# Side-chain substitutions in a nanobody against a TlpA family reductase

The target was a TlpA family protein disulfide reductase from Saprospiraceae: MSAKSYPWYLIGGIFAFLVIRYFYFQNPLVFGATAPLFCKERTDGRIICLDSAVDHYVLLDFWGSWCGPCRSANQIYALMYDRYQNASFKEAKGIRFISVALEKNRNNALLAIRQDGLHWPDQIIQEEMLDSELAKLYNIKRLPASFLIGPGGRIILSDPDIKELDDYLAHNLLKN

The starting binder was a nanobody (VHH): EVQLVESGGGLVQAGGSLRLSCVASGITIGDTAMAWYRQPPGNERDWVATIWWDSSRYADSVKGRFTVSRDNAKNTLYLQMNSLEPEDTATYYCWDVFNKIWGQGTLVTVSS

Here is the predicted structure of the unmutated complex.
């Protein structure tokens, strides 16, 4: 078979497919995007809302009890909460931690929350894994995933490394 | 390059104590979060303790018996293990959380 019998349109088709796949998996929730608003029930039955009137940073973290890297990150988030829970910032009065566990079984999340020391009140469990309402709202395709949301409801950091997150918070601390 | 080298493992009687060391090179241990993990024979690696800044966390199974600490001048992470039980038998690894680097491990055997 000669090289001239090779259809160029097949090569073009493969390239177009790869380009389309690349853009499909992009998350539009990047720096400066408006964070989607929601109200959800916490594990203690109270309703919490993410709204645009908050004058705090919000760390929104998506995780799962079954996700090994998430469990490792939780150990650091627990320490961050202890450090920053009463902090004031140059552009925000404080920071809220909101965790969303994506599970099949709610009890697995409750156990992991206790084991990992996630002792902030805003704990949300959704039982439809990546098909869960909040996962769809935030276009979560894989875990772990997190967002730092600024005052006024805009995304400051999209899926940052924990070190990047801490560097940002530390540099923006208000002097006491 | 970056290396983490554990030492201090060995055979100890139940109720005894042991101190593990993890010497780091190529990084500054005070600029990262550090952790200890352990892998019991025939089992998966389990989290033991994490230290970052002046704060630390412990797995429930070791809380009150183990203490993680570091000496920034010696660039060394420590794990003080007291009141050892046969269930503590494992290979112990240090882990650089931010740089995602494992040490080679040191074996601890606790005999009854």
């Amino acid at each position: 078979m000669s090289a001239k019998s090779y259809p160029w349109y097949l090569i073009g088709g493969i390239f177009a497919f790869l380009v389309i796949r690349y853009f499909y998996f992009q998350n539009p929730l990047v720096f400066g995007a408006t964070a989607p608003l929601f109200c959800k029930e916490r594990t203690d039955g109270r309703i919490i809302c993410l709204d645009s009137a908050v004058d705090h940073y919000v760390l929104l973290d998506f995780w799962g009890s079954w996700c090994g890297p998430c469990r490792s990150a939780n150990q650091i988030y627990a320490l961050m909460y202890d450090r920053y829970q009463n902090a004031s910032f140059k552009e925000a009065k404080g920071i809220r931690f909101i965790s969303v566990a994506l599970e099949k079984n709610r009890n697995n999340a409750l156990l992991a929350i206790r084991q990992d020391g996630l002792h902030w009140p805003d704990q949300i469990i959704q039982e439809e894994m990546l098909d869960s309402e909040l996962a769809k709202l935030y276009n979560i395709k894989r875990l772990p995933a997190s967002f730092l949301i600024g005052p006024g409801g805009r995304i400051i950091l999209s899926d940052p490394d924990i070190k990047e997150l801490d560097d940002y918070l530390a540099h923006n601390l208000l002097k006491n | 390059e970056v290396q983490l080298v554990e030492s201090g493992g060995g055979l100890v009687q139940a109720g005894g104590s042991l101190r593990l060391s993890c010497v780091a090179s190529g990084i500054t241990i005070g600029d990262t979060a550090m952790a200890w993990y352990r892998q019991p024979p025939g089992n998966e690696r389990d989290w033991v303790a994490t230290i970052w800044w002046d704060s630390s966390r412990y797995a429930d199974s070791v809380k009150g018996r183990f203490t993680v600490s570091r000496d920034n001048a010696k660039n060394t992470l420590y794990l003080q293990m007291n009141s050892l039980e046969p269930e503590d038998t494992a290979t112990y690894y240090c882990w650089d959380v931010f740089n995602k680097i494992w040490g080679q491990g040191t074996l601890v055997t606790v005999s009854s």

The site was mostly helical, built around target residues Ser72 to Tyr84 and Ile162 to Ala170. Its hydrophobic Ile76, Leu79, Met80 and Ile162 lay among charged residues such as Arg83, Lys163 and Asp166. The binder met it with Trp52, Trp53 and Arg57 of CDR2, Val97 and Phe98 of CDR3, and framework Trp47. Numbering is sequential along each chain and follows no antibody scheme.

All structures and outcomes were computed, and none was confirmed by experiment. Each variant was made from the best design so far, called the reference, and compared with it. All substitutions were in the binder.

## 1. Ser55→Thr

Ser55 in CDR2 only grazed target Leu79. With threonine, predicted affinity was much lower, and the starting design remained the reference. The variant could not be placed reliably on the target. Threonine branches at its β-carbon, next to the backbone, which may have strained this loop.

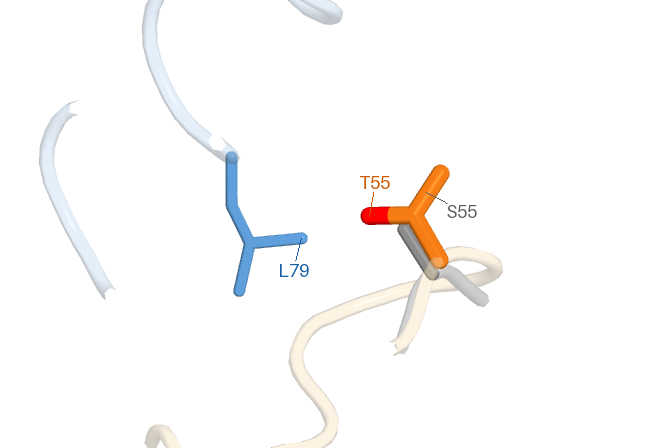
Ser55→Thr beside target Leu79, with the old side chain in gray, the new one in orange and the target residue in blue. In every panel, a dashed line is a polar contact in that particular model; the text follows the consensus of the predictions, so the two can differ.

## 2. Ala33→Phe

Ala33 in CDR1 made marginal contact with target Ile76. The substitution was expected to hurt and was dropped. Phe33 reached target Ile76, Leu79 and Ile162, and contacts formed elsewhere too, but binder Trp52 lost target Ile76, and binder Trp53 lost target Leu79 and Met80. The ring probably made room for itself at its neighbors' expense.

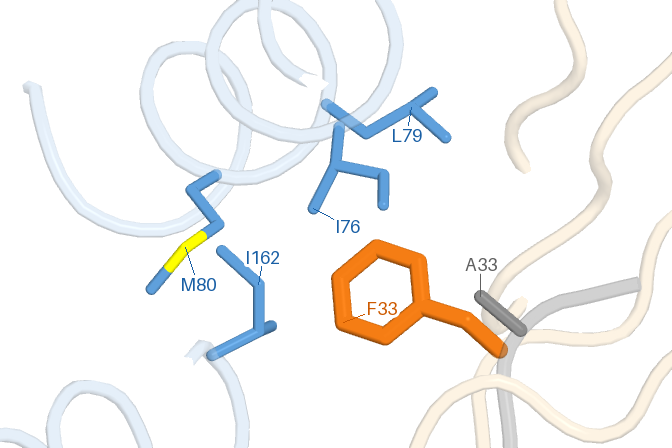
Ala33→Phe with target Ile76, Leu79, Met80 and Ile162.

## 3. Phe98→Lys

Phe98 in CDR3 rested against target Ile162 and Lys163. Lysine was predicted to be very harmful, so the reference stood. No dependable binding geometry emerged. The likely costs were the loss of a ring covering nonpolar surface and the arrival of a positive charge near target Lys163.

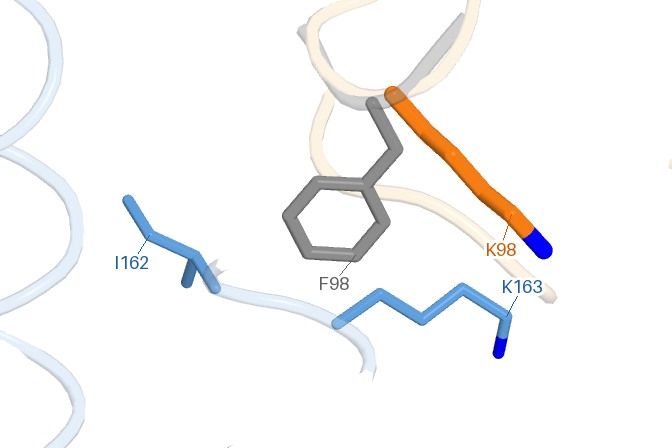
Phe98→Lys, superimposed on the reference pose, with target Ile162 and Lys163.

## 4. Ala33→Leu and Trp53→Arg

Ala33 brushed target Ile76, while Trp53 in CDR2 lay against target Leu79, Met80, Arg83 and Asp166. Predicted affinity was far lower, and neither substitution was kept. The complex was too uncertain to interpret. Leucine may have crowded the interface, or arginine may have been repelled by target Arg83.

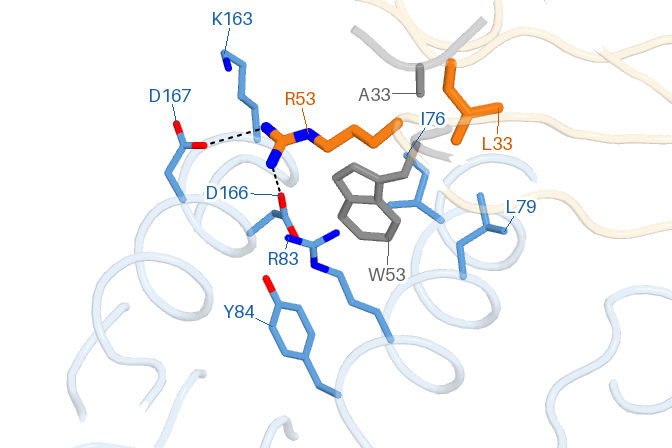
Ala33→Leu and Trp53→Arg amid target residues including Ile76, Leu79, Arg83 and Asp166.

## 5. Asp31→Ala

Asp31 in CDR1 was just within reach of target Lys163. Alanine was predicted to be harmful and was rejected. It made no lasting target contact, while binder Trp53 lost target Leu79 and Met80 and binder Arg57 stopped packing against target Gln75. The aspartate may have helped orient the binder through loop shape or charge attraction.

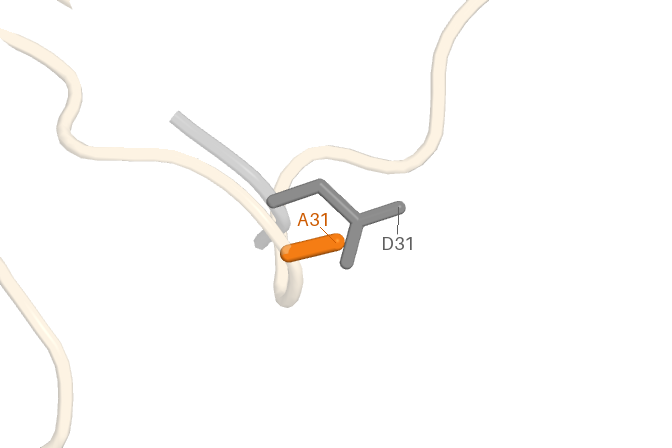
Asp31→Ala, with no target residue close enough to be drawn.

## 6. Trp53→Tyr

Trp53 spanned target Leu79, Met80, Arg83 and Asp166. Predicted affinity was higher with tyrosine, and this variant became the reference. Tyr53 lay against target Arg83 and hydrogen-bonded to target Asp166. Binder Ala33 also gained contact with target Ile76, and binder Trp52 with target Arg83. A ring tipped with a hydroxyl probably suited this charged edge, offering a flat face to the arginine and a donor to the carboxylate.

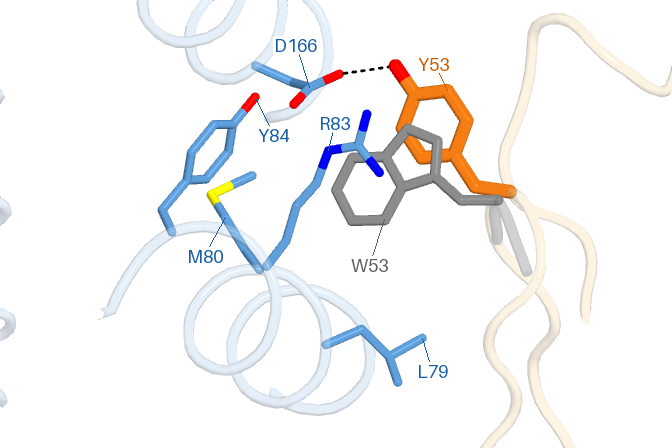
Trp53→Tyr with target Leu79, Met80, Arg83, Tyr84 and Asp166.

## 7. Trp52→Leu and Ser55→Leu

In the new reference, Trp52 touched target Ile76, Leu79, Met80, Arg83 and Asp166, whereas Ser55 hardly reached target Leu79. This CDR2 pair was expected to help, and both leucines joined Tyr53 in the reference.

Leu52 kept to target Leu79 and Met80, while Leu55 covered target Leu79, Asp82 and Arg83. Binder Thr50 gained target Leu79, and binder Tyr53 and Phe98 settled against target Asp166, although binder Ala33 lost target Ile76. The leucines plausibly enclosed target Leu79 more snugly, but neither could be credited alone.

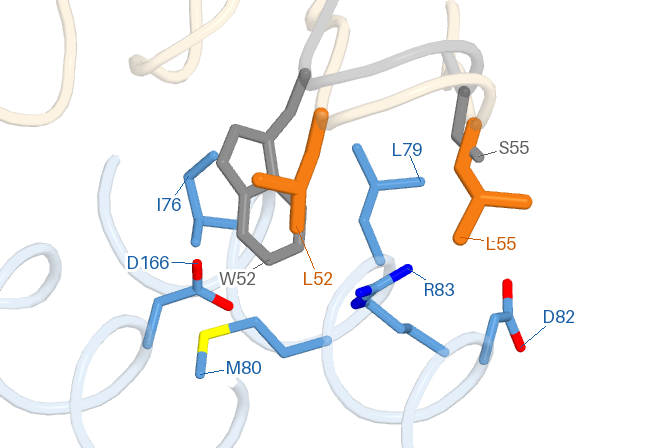
Trp52→Leu and Ser55→Leu with target Ile76, Leu79, Met80, Asp82, Arg83 and Asp166.

## 8. Ser56→Thr

Ser56 in CDR2 skimmed target Leu79. The substitution was predicted to be harmless but offered no clear gain, so serine stayed. Thr56 made the same faint contact, suggesting that the extra methyl group had little to engage.

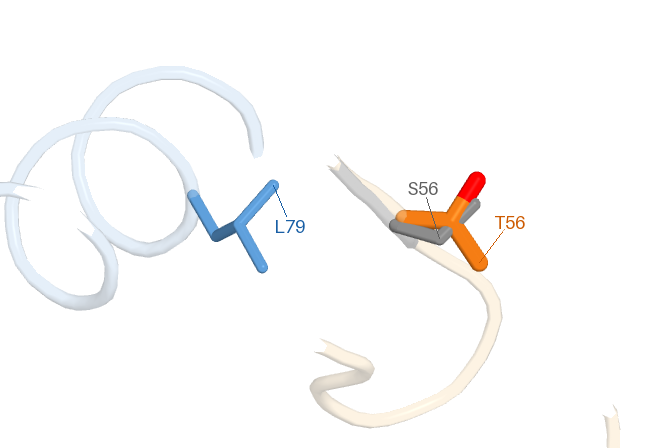
Ser56→Thr near target Leu79.

## 9. Phe98→Gln

Phe98 now contacted target Ile162, Lys163 and Asp166. Glutamine gave a much lower predicted affinity and was discarded. The binder's position became uncertain. Since glutamine is neutral, repulsion alone seemed an insufficient explanation for variant 3, and loss of the hydrophobic ring was the likelier common cause.

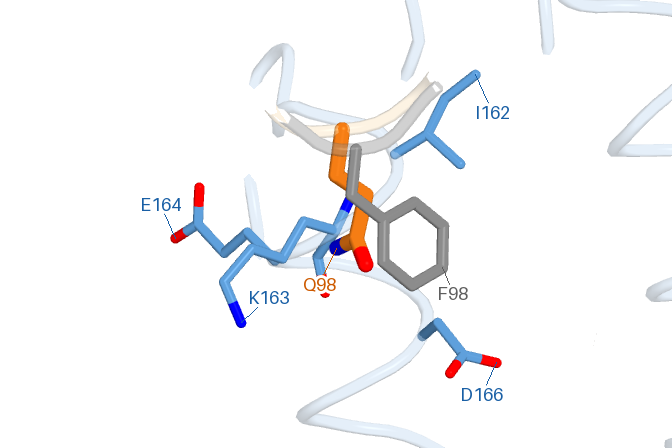
Phe98→Gln, overlaid on the reference pose, with target Ile162, Lys163, Glu164 and Asp166.

## 10. Leu55→Phe and Phe98→Lys

Leu55 covered target Leu79, Asp82 and Arg83, and Phe98 met target Ile162, Lys163 and Asp166. The pair was expected to hurt severely, leaving the reference unchanged. No trustworthy complex resulted. Lys98 alone had been very unfavorable earlier, so this variant revealed little about Phe55.

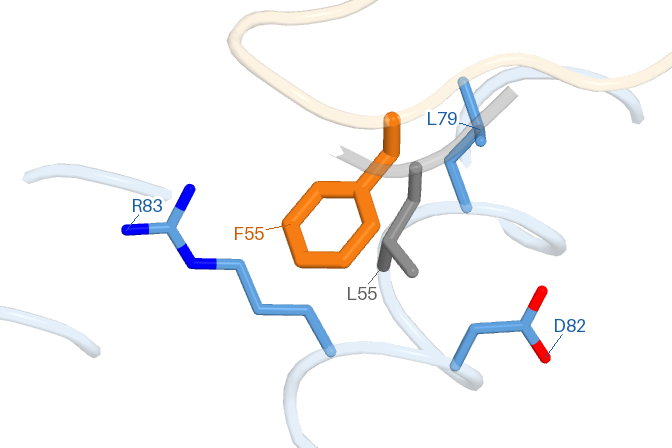
Leu55→Phe with target Leu79, Asp82 and Arg83.

## 11. Leu52→Glu and Tyr53→Phe

Leu52 sat against target Leu79 and Met80, while Tyr53 contacted target Arg83 and hydrogen-bonded to target Asp166. Together the substitutions were predicted to be very harmful and were set aside. Without a reliable placement, the reasons could only be inferred: glutamate would bring a charge to a hydrophobic patch, and phenylalanine lacks the hydrogen-bonding hydroxyl.

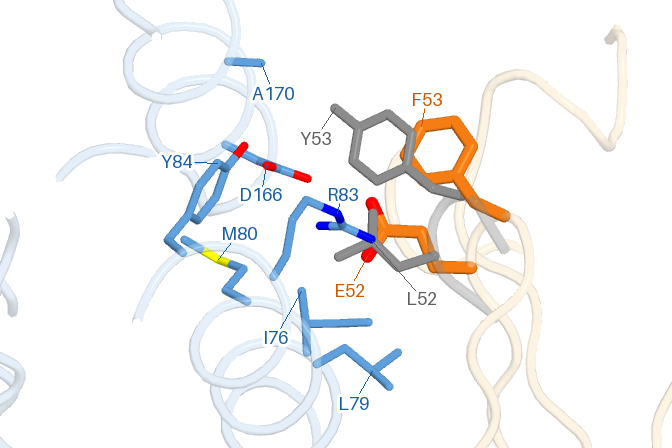
Leu52→Glu and Tyr53→Phe amid target residues including Leu79, Met80, Arg83 and Asp166.

## 12. Leu52→Phe and Tyr53→Lys

Leu52 again began on target Leu79 and Met80, and Tyr53 on target Arg83 and Asp166. Predicted affinity was far lower, and the reference held. Phe52 touched target Leu79 and Asp166 but no longer Met80. Lys53 formed a salt bridge with target Asp166, yet lay close to the positive target Arg83. Repulsion, poorer hydrophobic packing or both apparently outweighed the new ion pair.

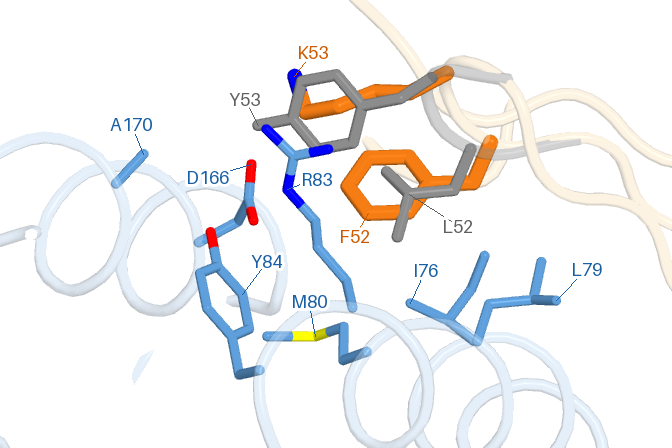
Leu52→Phe and Tyr53→Lys amid target residues including Leu79, Met80, Arg83 and Asp166.

## 13. Arg57→Tyr and Phe98→Asp

Arg57 in CDR2 lay along target Ala78 and Leu79 and hydrogen-bonded to target Gln75 and the backbone of target Asp116. Phe98 leaned on target Ile162, Lys163 and Asp166. Replacing both was expected to hurt greatly, and the variant was dropped. Its binding mode was unresolved. Aspartate would put a negative charge near target Asp166, and losing the Phe98 ring may have sufficed anyway, leaving the effect of Tyr57 unknown.

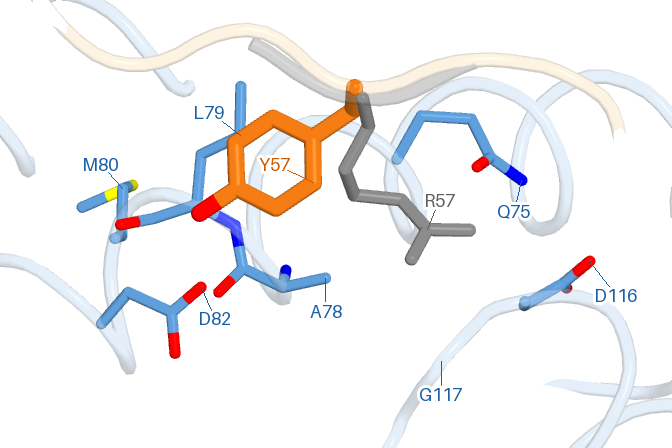
Arg57→Tyr, laid onto the reference pose, with target residues including Gln75, Ala78, Leu79 and Asp116.

## 14. Leu55→Val and Lys100→His

Leu55 contacted target Leu79, Asp82 and Arg83, while Lys100 in CDR3 lightly touched target Asp161. This variant had a much lower predicted affinity and was not retained. Val55 kept the same partners, His100 had no persistent contact, and binder Asp54 gained a salt bridge with target Arg83. These contacts did not explain so large a loss. Possible causes were β-branching at position 55, as with threonine, and weaker attraction to target Asp161.

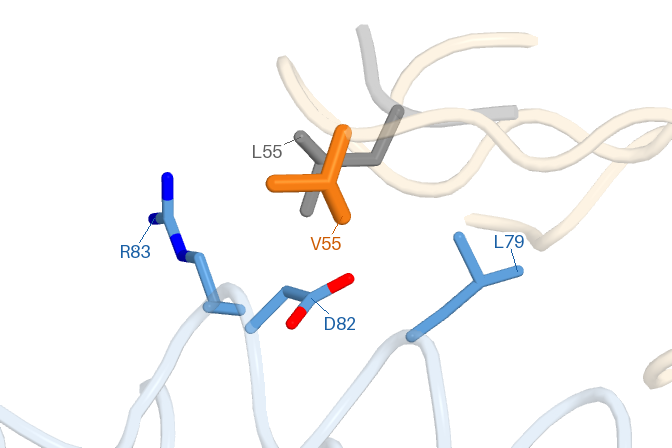
Leu55→Val with target Leu79, Asp82 and Arg83.

## 15. Arg57→Leu and Phe98→Asn

Arg57 engaged target Gln75, Ala78, Leu79 and Asp116, and Phe98 covered target Ile162, Lys163 and Asp166. The combination was predicted to be strongly harmful, so both original residues stayed. No convincing arrangement of the chains was found. Leucine cannot supply arginine's side-chain hydrogen bonds, but the simultaneous loss of Phe98 again obscured their worth.

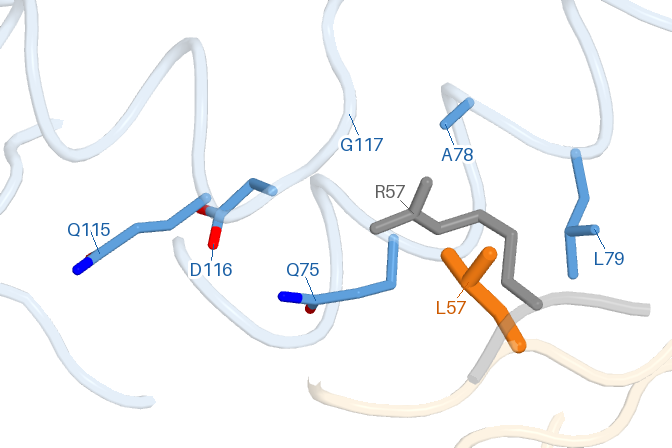
Arg57→Leu with target Gln75, Ala78, Leu79, Gln115, Asp116 and Gly117.

## 16. Ser56→Asp

Ser56 had only a glancing contact with target Leu79. Predicted affinity was essentially unchanged, and the reference was kept. Asp56 remained equally peripheral, which probably explained why this position tolerated a charge as readily as a methyl group.

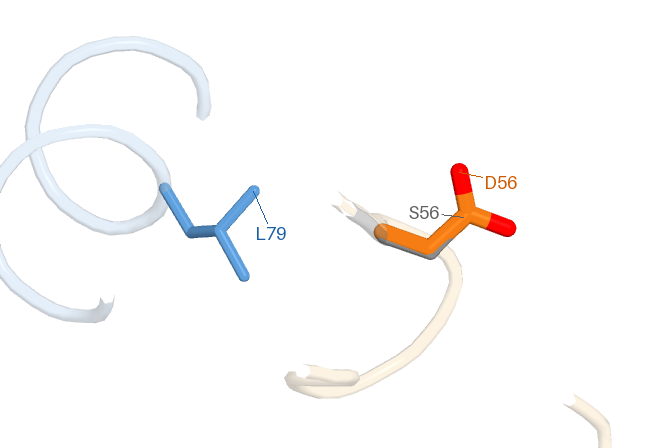
Ser56→Asp near target Leu79.

## 17. Thr32→Asn and Asn99→Tyr

Thr32 in CDR1 had no stable target contact, and Asn99 in CDR3 just reached target Lys163. The pair was predicted to be helpful and was carried into the reference. Asn32 also lacked a steady partner, whereas Tyr99 lay against target Lys163, and binder Ala33 regained target Ile76. An aromatic ring along the lysine side chain offered a plausible explanation, although an indirect contribution from Asn32 could not be excluded.

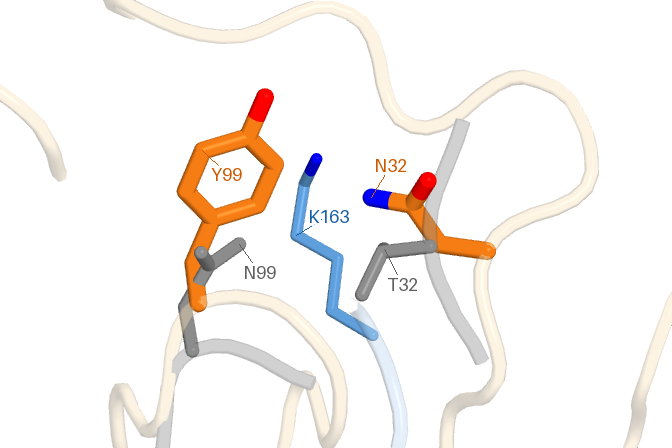
Thr32→Asn and Asn99→Tyr with target Lys163.

## The final design and the target's preferences

Variant 17 was the best design, with a predicted affinity far higher than at the start and a confidently modelled interface. It carried Thr32→Asn, Trp52→Leu, Trp53→Tyr, Ser55→Leu and Asn99→Tyr.

Its sequence was: EVQLVESGGGLVQAGGSLRLSCVASGITIGDNAMAWYRQPPGNERDWVATILYDLSRYADSVKGRFTVSRDNAKNTLYLQMNSLEPEDTATYYCWDVFYKIWGQGTLVTVSS

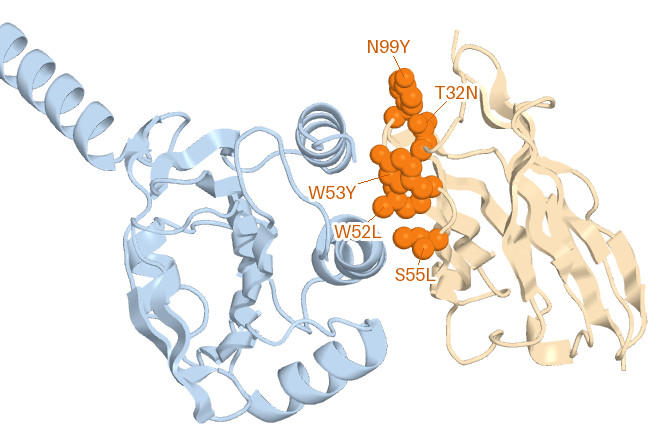
The final complex, with the target in pale blue, the binder in pale orange and the side chains that differ from the start as orange spheres.

The predictions favored a hydrophobic center of moderately sized side chains. Binder Leu52 and Leu55, adopted together, joined Thr50 around target Leu79, while binder Ala33 and Val97 met target Ile76. Binder position 98 appeared to need a large hydrophobic group against target Ile162, since every polar or charged replacement fared badly, although no other nonpolar residue was tried.

At the rim, the predictions favored aromatic and polar partners. Binder Tyr53, against target Arg83 and Asp166, was the only gain traced to a single substitution. Binder Tyr99 met target Lys163, and binder Lys100 formed a salt bridge with target Asp161. Binder Arg57 hydrogen-bonded to target Gln75 and the backbone of target Gln115 and Asp116, though it was never changed alone. From the binder framework, Tyr37 hydrogen-bonded to target Ser72 and Trp47 rested on target Gln75.

Binder position 56 tolerated both residues tried. The predictions argued against bulk at binder position 33, alanine at 31, polar residues at 98 and probably β-branching at 55. Less certainly, because the evidence came from paired substitutions, they also disfavored a negative charge at 52 and a positive charge at 53, beside target Arg83.